# Side-chain swaps in a minibinder for a DUF2218 protein

The target is a DUF2218 domain-containing protein from Micromonosporaceae.

Target sequence: MGEWRWLGYPYHMMITEGSAPTERAGRYLKQVLSHFSHKIDVELAEDRGTAVFGAGRAELTATPEALVVRIEAADAEQAANVERVIVSHAERFGEKDGLRFGQFTPVAAA

Starting binder sequence: NNNEKTVKIKVSKKNDRPIRIFKKALAILLKLGEEDEDADYLYVEVAWYLGEAEEALEKDEDDEIAYLFMPESVFKKLLAKLAAAQ

Structure prediction before any mutation:
């Protein structure tokens, strides 16, 4: 009845993206998502995955050169909360490899 | 300064029992880590060394043999946590 109209109304979704250079992105993607899979909704595929937190949704992508993380949340505070959780865990898994994320930046909704 | 001994465990594609044992250990640590920060940290440490072994197996198609190397201190912590979880 009206759901598609409400879904089409202008939204305040905050989308941010950051990446960590690595040739081992697939390994870290699997480690991070597997670590969360017993607590939250996780989808895991070969070079992509998603995790749904209470604060927002994270999409991880493994490229040959980087682990890319895209976050969708209601606002900047919620996006920062998801970022903190993902980044801290990924950097722990990759500590011996020097895995480090750069600064996350807002991106336009597609 | 750290002259720590290392556990060396043979792993292979044909006999994956050692890898399966470590994966079972990770599953136990994952559950323990919900309320035990030491187990949560240990999960990450063990996962590193298992990951190195799995990558080594992937790199050499012909040999299909590699080794898991783990500091003895990490291995002893793992055994202690597994024993306490029984």
């Amino acid at each position: 009845m009206g759901e598609w109209r409400w879904l089409g109304y202008p939204y305040h979704m905050m989308i941010t993206e950051g990446s960590a250079p690595t040739e081992r992105a697939g390994r870290y993607l699997k480690q991070v998502l597997s670590h969360f899979s017993h607590k939250i909704d996780v989808e895991l595929a070969e070079d992509r995955g998603t995790a749904v937190f209470g604060a927002g949704r994270a999409e991880l992508t493994a490229t040959p050169e980087a682990l890319v993380v895209r976050i969708e949340a209601a606002d900047a505070e919620q996006a920062a909360n998801v970022e903190r959780v993902i980044v801290s865990h990924a950097e722990r898994f990759g500590e011996k490899d020097g895995l480090r994320f750069g600064q996350f930046t807002p991106v336009a909704a597609a | 300064n750290n002259n720590e001994k290392t556990v060396k465990i043979k792993v292979s594609k044909k006999n994956d029992r050692p890898i399966r044992i470590f994966k079972k250990a990770l599953a136990i640590l994952l559950k323990l880590g919900e309320e035990d920060e030491d187990a949560d940290y240990l999960y990450v440490e063990v996962a590193w060394y298992l990951g190195e072994a799995e990558e080594a197996l992937e790199k050499d198609e012909d040999d299909e043999i590699a080794y898991l190397f783990m500091p003895e201190s990490v291995f002893k912590k793992l055994l202690a946590k597994l024993a306490a979880a029984q």

All structures and binding effects described here are computed predictions, not measurements.

## Design 1

What happens when the starting binder takes Y49Q and E55Y, both in helix 2?

Prediction: The pair is strongly disfavored by the calculation, so the start remains the running best. Binder Glu55 originally forms salt bridges with target Arg24 and Arg27, while binder Tyr49 only grazes target Lys96. The variant cannot be placed reliably, but lost charge pairing is a plausible cause.

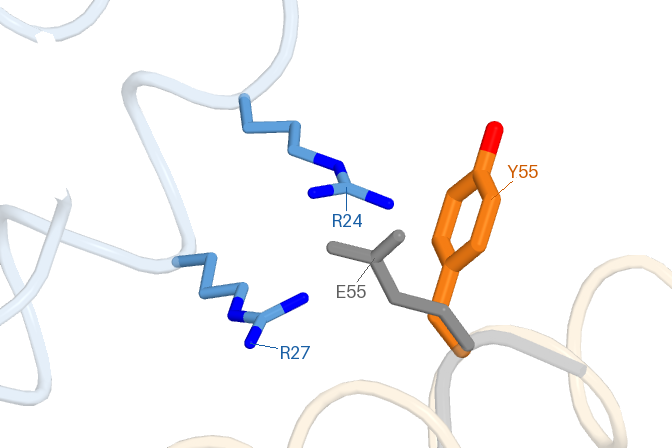
E55Y is overlaid on the earlier pose, with the old side chain gray, the new one orange, and target Arg24 and Arg27 blue. The close-ups each come from a single predicted structure, whose polar contacts are dashed; the text follows the consensus of the predictions, so the two can differ.

## Design 2

How do Y49R and E52Q fare on the same helix?

Prediction: They are expected to reduce affinity sharply. Binder Glu52 also pairs with target Arg24 and Arg27. No dependable pose emerges, but removing a negative charge while adding a positive one probably suits this basic patch poorly.

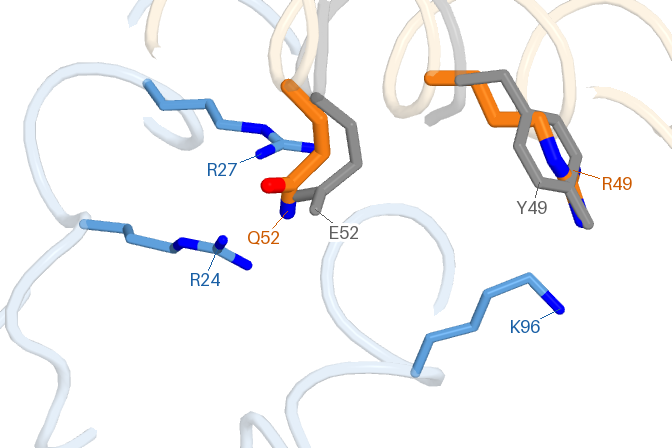
E52Q and Y49R are overlaid on the earlier pose beside target Arg24, Arg27 and Lys96.

## Design 3

What if helix 2 carries Y43N and G51K?

Prediction: This design is far less likely to bind, by the model, and its placement is uncertain. Binder Tyr43 rests against target His35 and Phe93, and binder Gly51 lies just within reach of target Arg27. Asparagine may sacrifice the ring's packing, while lysine may crowd or repel the arginine.

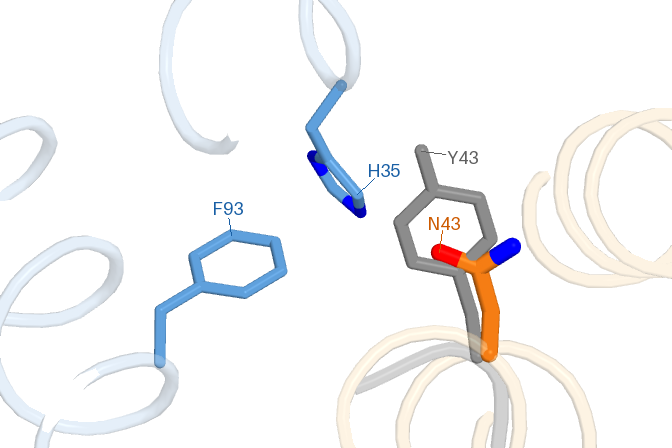
Y43N is superimposed on the earlier pose with target His35 and Phe93.

## Design 4

What comes of combining E34M in helix 1 with E52G in helix 2?

Prediction: The combination underperforms badly in silico, with no trustworthy pose. It removes the carboxylates through which binder Glu34 hydrogen-bonds to target His38 and binder Glu52 pairs with target Arg24 and Arg27. Either loss could matter, and glycine may also loosen the helix.

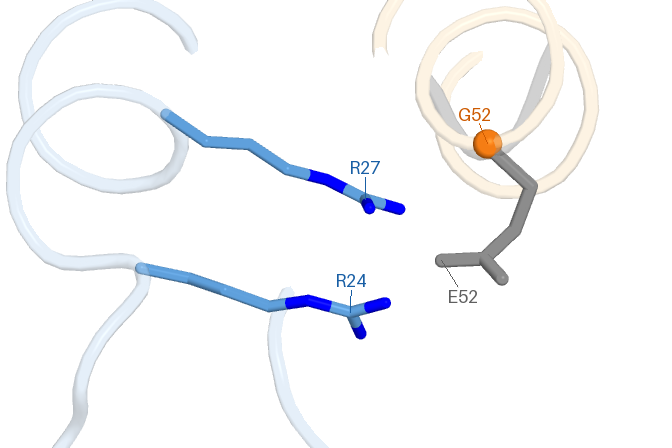
E52G is laid over the earlier pose near target Arg24 and Arg27.

## Design 5

How does the binder respond to E34Y together with V44F in helix 2?

Prediction: These swaps are predicted to diminish binding. In the running best, binder Glu34 hydrogen-bonds to target His38, and binder Val44 sits against target Arg92 and Phe93. The new rings' contacts are uncertain, and this design alone cannot separate their effects.

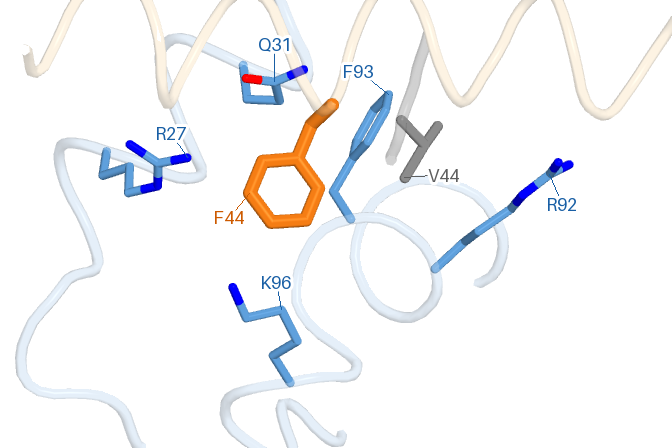
V44F appears with target Arg27, Gln31, Arg92, Phe93 and Lys96.

## Design 6

What does V44F do alone?

Prediction: It is expected to enhance affinity greatly, and this design becomes the running best. Binder Phe44 meets target Arg92 and Phe93 as valine does, but its broad ring probably covers them better. Elsewhere, binder Tyr43 gains a hydrogen bond to target His35, and binder Glu55 stops packing against target Arg27. The comparison suggests that E34Y is the liability in design 5.

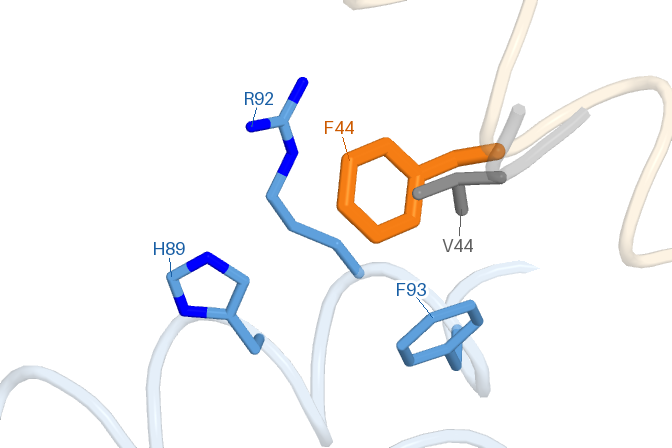
V44F is shown beside target His89, Arg92 and Phe93.

## Design 7

With V44F carried forward, what is the effect of Y41E in helix 2?

Prediction: The swap is favored by the calculation and joins the running best. Binder Tyr41 only brushes target Arg92, whereas glutamate forms a salt bridge with it. Turning a marginal contact into a charge pair likely explains the gain.

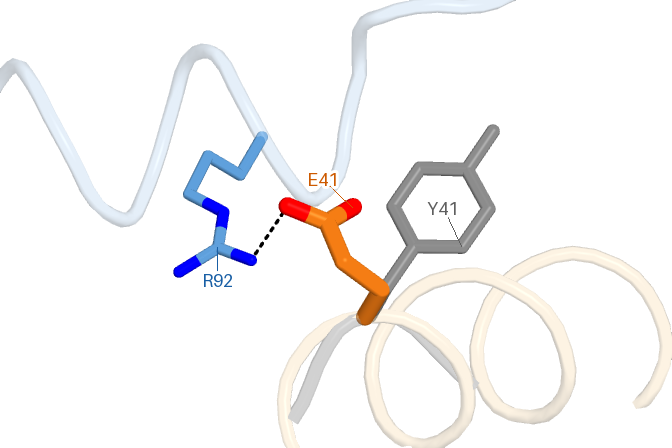
Y41E is drawn with target Arg92.

## Design 8

Does W48F, exchanging one aromatic for another in helix 2, change anything?

Prediction: It is predicted to diminish binding severely. Binder Trp48 lies against target Arg27, Tyr28, Lys96 and Asp97. Phenylalanine preserves the backbone hydrogen bond to Arg27 but packs only against Lys96, suggesting that it takes the larger indole to span this surface.

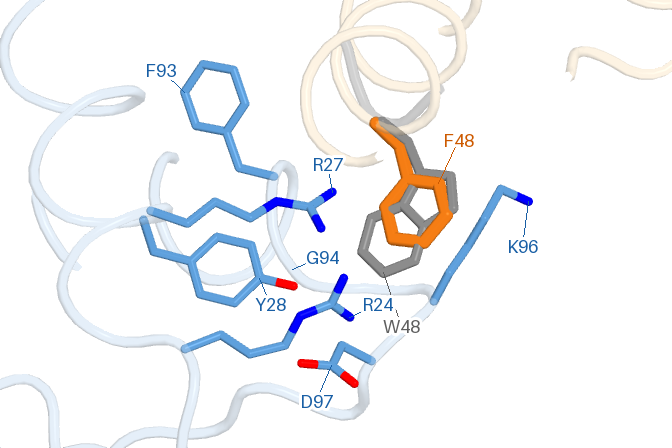
W48F appears among target Arg24, Arg27, Tyr28, Phe93, Gly94, Lys96 and Asp97.

## Design 9

Where do F44L and E58N, both in helix 2, leave the binder?

Prediction: It is much less likely to bind, by the model. The swaps remove the ring facing target Arg92 and Phe93, along with the charge that links binder Glu58 to target Lys30. No reliable pose shows what replaces those contacts, and either swap may contribute.

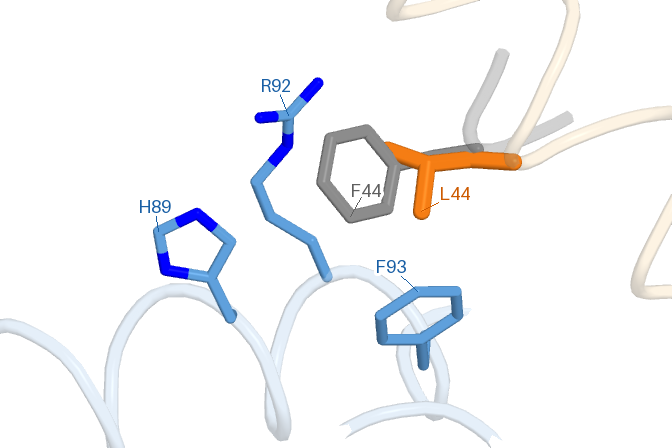
F44L is shown with target His89, Arg92 and Phe93.

## Design 10

What if F44D puts an acid near target Arg92?

Prediction: The calculation heavily disfavors it and finds no convincing placement. Aspartate could in principle pair with the arginine, but it probably cannot replace the packing of binder Phe44 against target Arg92 and Phe93.

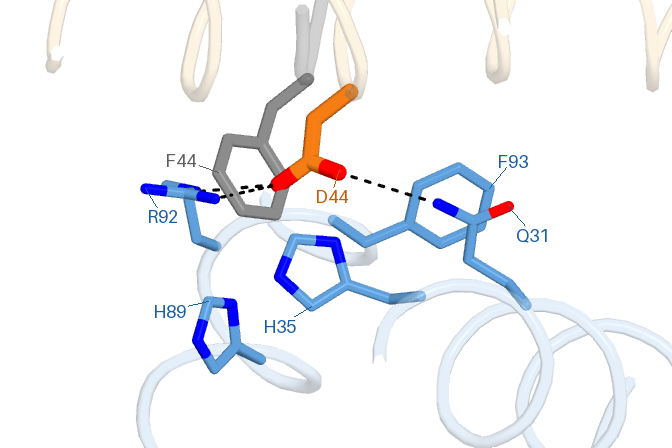
F44D is drawn with target Gln31, His35, His89, Arg92 and Phe93.

## Design 11

How does the longer acid in F44E compare with the running best?

Prediction: It too underperforms by a wide margin in silico, again without a settled pose. Extra reach apparently does not compensate for taking the ring away from target Arg92 and Phe93.

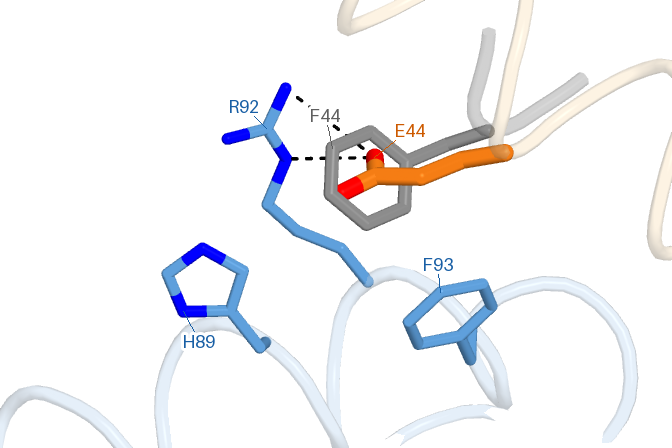
F44E appears beside target His89, Arg92 and Phe93.

## Design 12

What follows from the neighboring swaps Y43F and F44I?

Prediction: Together they are expected to reduce affinity substantially. Both positions keep their packing partners, but without the hydroxyl, binder Phe43 cannot hydrogen-bond to target His35. Binder Glu52 loses packing against target Arg27 and binder Glu58 its salt bridge to target Lys30, although binder Glu34 gains a hydrogen bond to target His38. The missing hydroxyl, isoleucine's branched shape or both could be responsible.

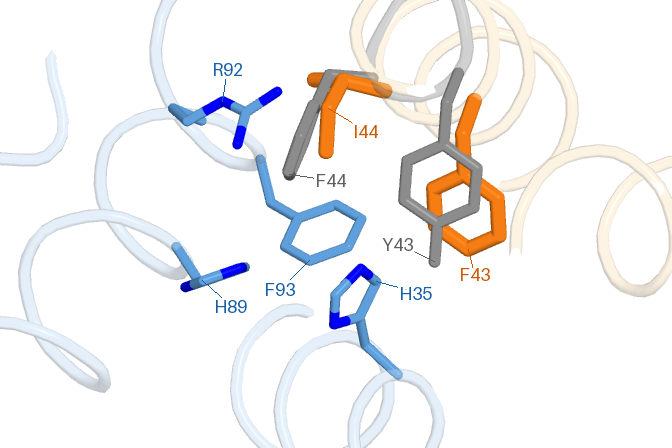
F44I and Y43F are shown with target His35, His89, Arg92 and Phe93.

## Design 13

What about F44Y alongside the charge reversal E58K?

Prediction: Expected affinity is about the same, and the running best stands. Binder Tyr44 packs against target Arg92 and Phe93, as phenylalanine does. Binder Lys58 gives up the salt bridge to target Lys30 and merely skims target Glu46. Both swaps seem tolerated, unless their effects cancel.

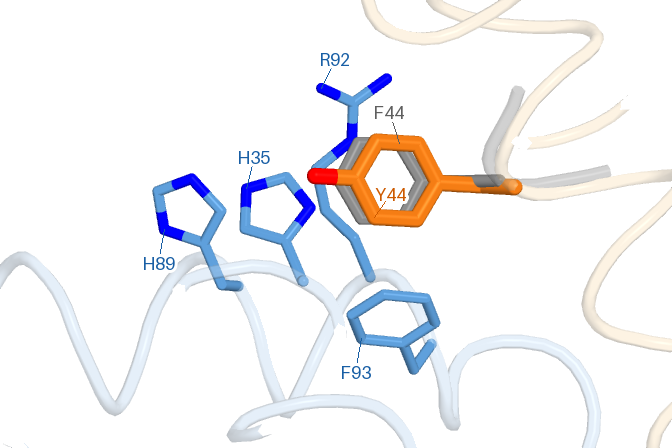
F44Y is drawn beside target His35, His89, Arg92 and Phe93.

## Design 14

How do L30N in helix 1 and F69E in strand 2 perform?

Prediction: The pair is predicted to boost binding, and both swaps enter the running best. Binder Leu30 leans on target His35 and His38, whereas asparagine hydrogen-bonds to the His35 backbone. Binder position 69 has no lasting target contact before or after.

Binder Glu34 gains packing and a salt bridge with target Lys39, and binder Glu55 settles against target Arg24. Meanwhile, binder Trp48, Tyr49 and Glu52 lose packing against target Tyr28, Lys96 and Arg27, respectively. The new polar contacts may explain the gain, but neither swap is tested alone.

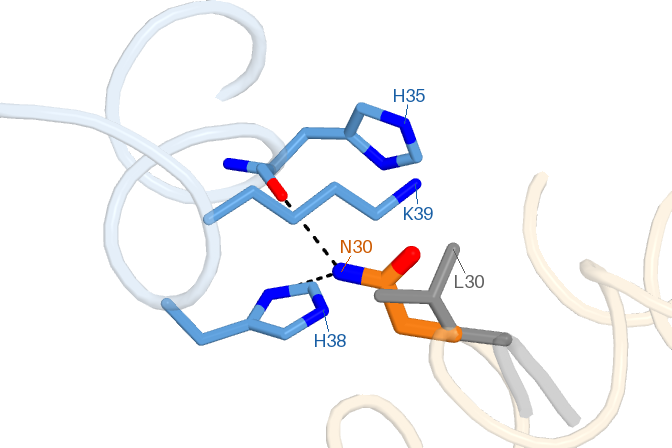
L30N appears with target His35, His38 and Lys39.

## Design 15

What does W48H do in this background?

Prediction: The design becomes far less likely to bind, by the model. Histidine retains the backbone hydrogen bond to target Arg27 and packing against target Lys96, but loses tryptophan's packing against target Arg27 and Asp97. As with phenylalanine, the smaller ring seems to cover too little.

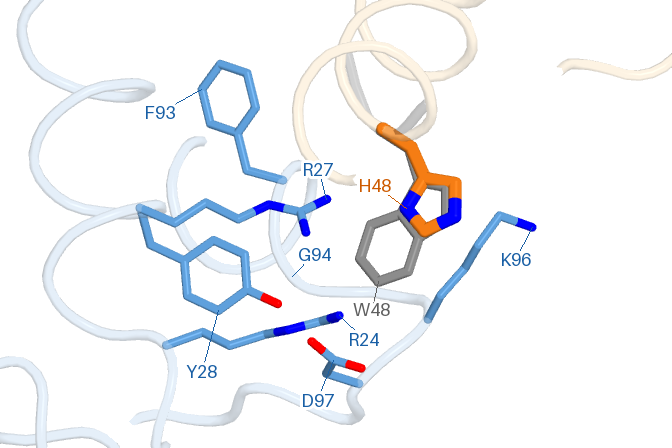
W48H is shown among target Arg24, Arg27, Tyr28, Phe93, Gly94, Lys96 and Asp97.

## Design 16

What happens when F44W enlarges the ring at binder position 44?

Prediction: The swap is strongly disfavored by the calculation. Tryptophan reaches target His89 as well as Arg92 and Phe93, binder Tyr49 gains a hydrogen bond to target Lys96, and binder Glu52 regains packing against target Arg27. However, binder Asp40 loses its salt bridge to target Arg92, and binder Glu34 its packing against target Lys39. The added bulk may disturb neighboring interactions worth more than those it creates.

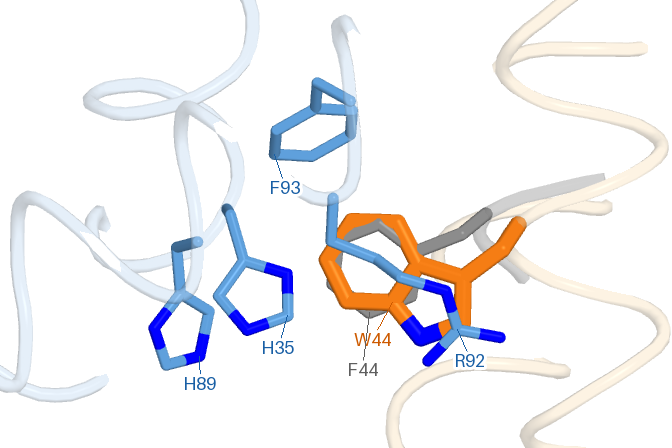
F44W is drawn with target His35, His89, Arg92 and Phe93.

## The overall best

Design 14 ranks highest, carrying L30N, Y41E, V44F and F69E. It far outperforms the start in silico, and its interface is modelled with confidence.

Final binder sequence: NNNEKTVKIKVSKKNDRPIRIFKKALAILNKLGEEDEDADELYFEVAWYLGEAEEALEKDEDDEIAYLEMPESVFKKLLAKLAAAQ

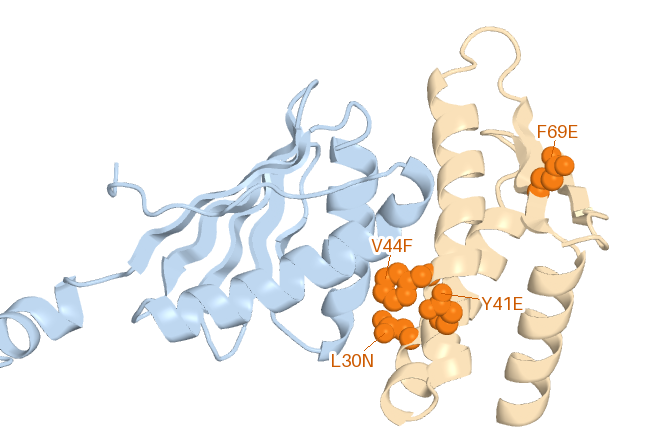
The whole final complex shows the target in pale blue and the binder in pale orange, with side chains that differ from the start as orange spheres.

## What this target wants

The predictions favor an aromatic face on binder helix 2, with each ring sized to its site. Position 44 suits phenylalanine, and perhaps tyrosine, against target Arg92 and Phe93. Position 48 prefers tryptophan, spanning target Arg27, Lys96 and Asp97. Binder Tyr43 engages target His35 and Phe93, while binder Ala47, never varied, meets target Gln31 and Phe93.

Around this face, the favored design matches acids to the target's basic residues: binder Asp40 and Glu41 to Arg92, Glu52 and Glu55 to Arg24 and Arg27, and Glu34 to Lys39. The link from binder Glu58 to target Lys30 may be dispensable. Binder Asn30 adds a hydrogen bond to the target backbone, though its support comes only in combination with F69E.

The predictions argue against acids, valine or tryptophan at binder position 44 and smaller rings at 48. Paired swaps suggest, less firmly, avoiding leucine or isoleucine at 44 and keeping binder Glu34, Tyr43, Glu52 and Glu55.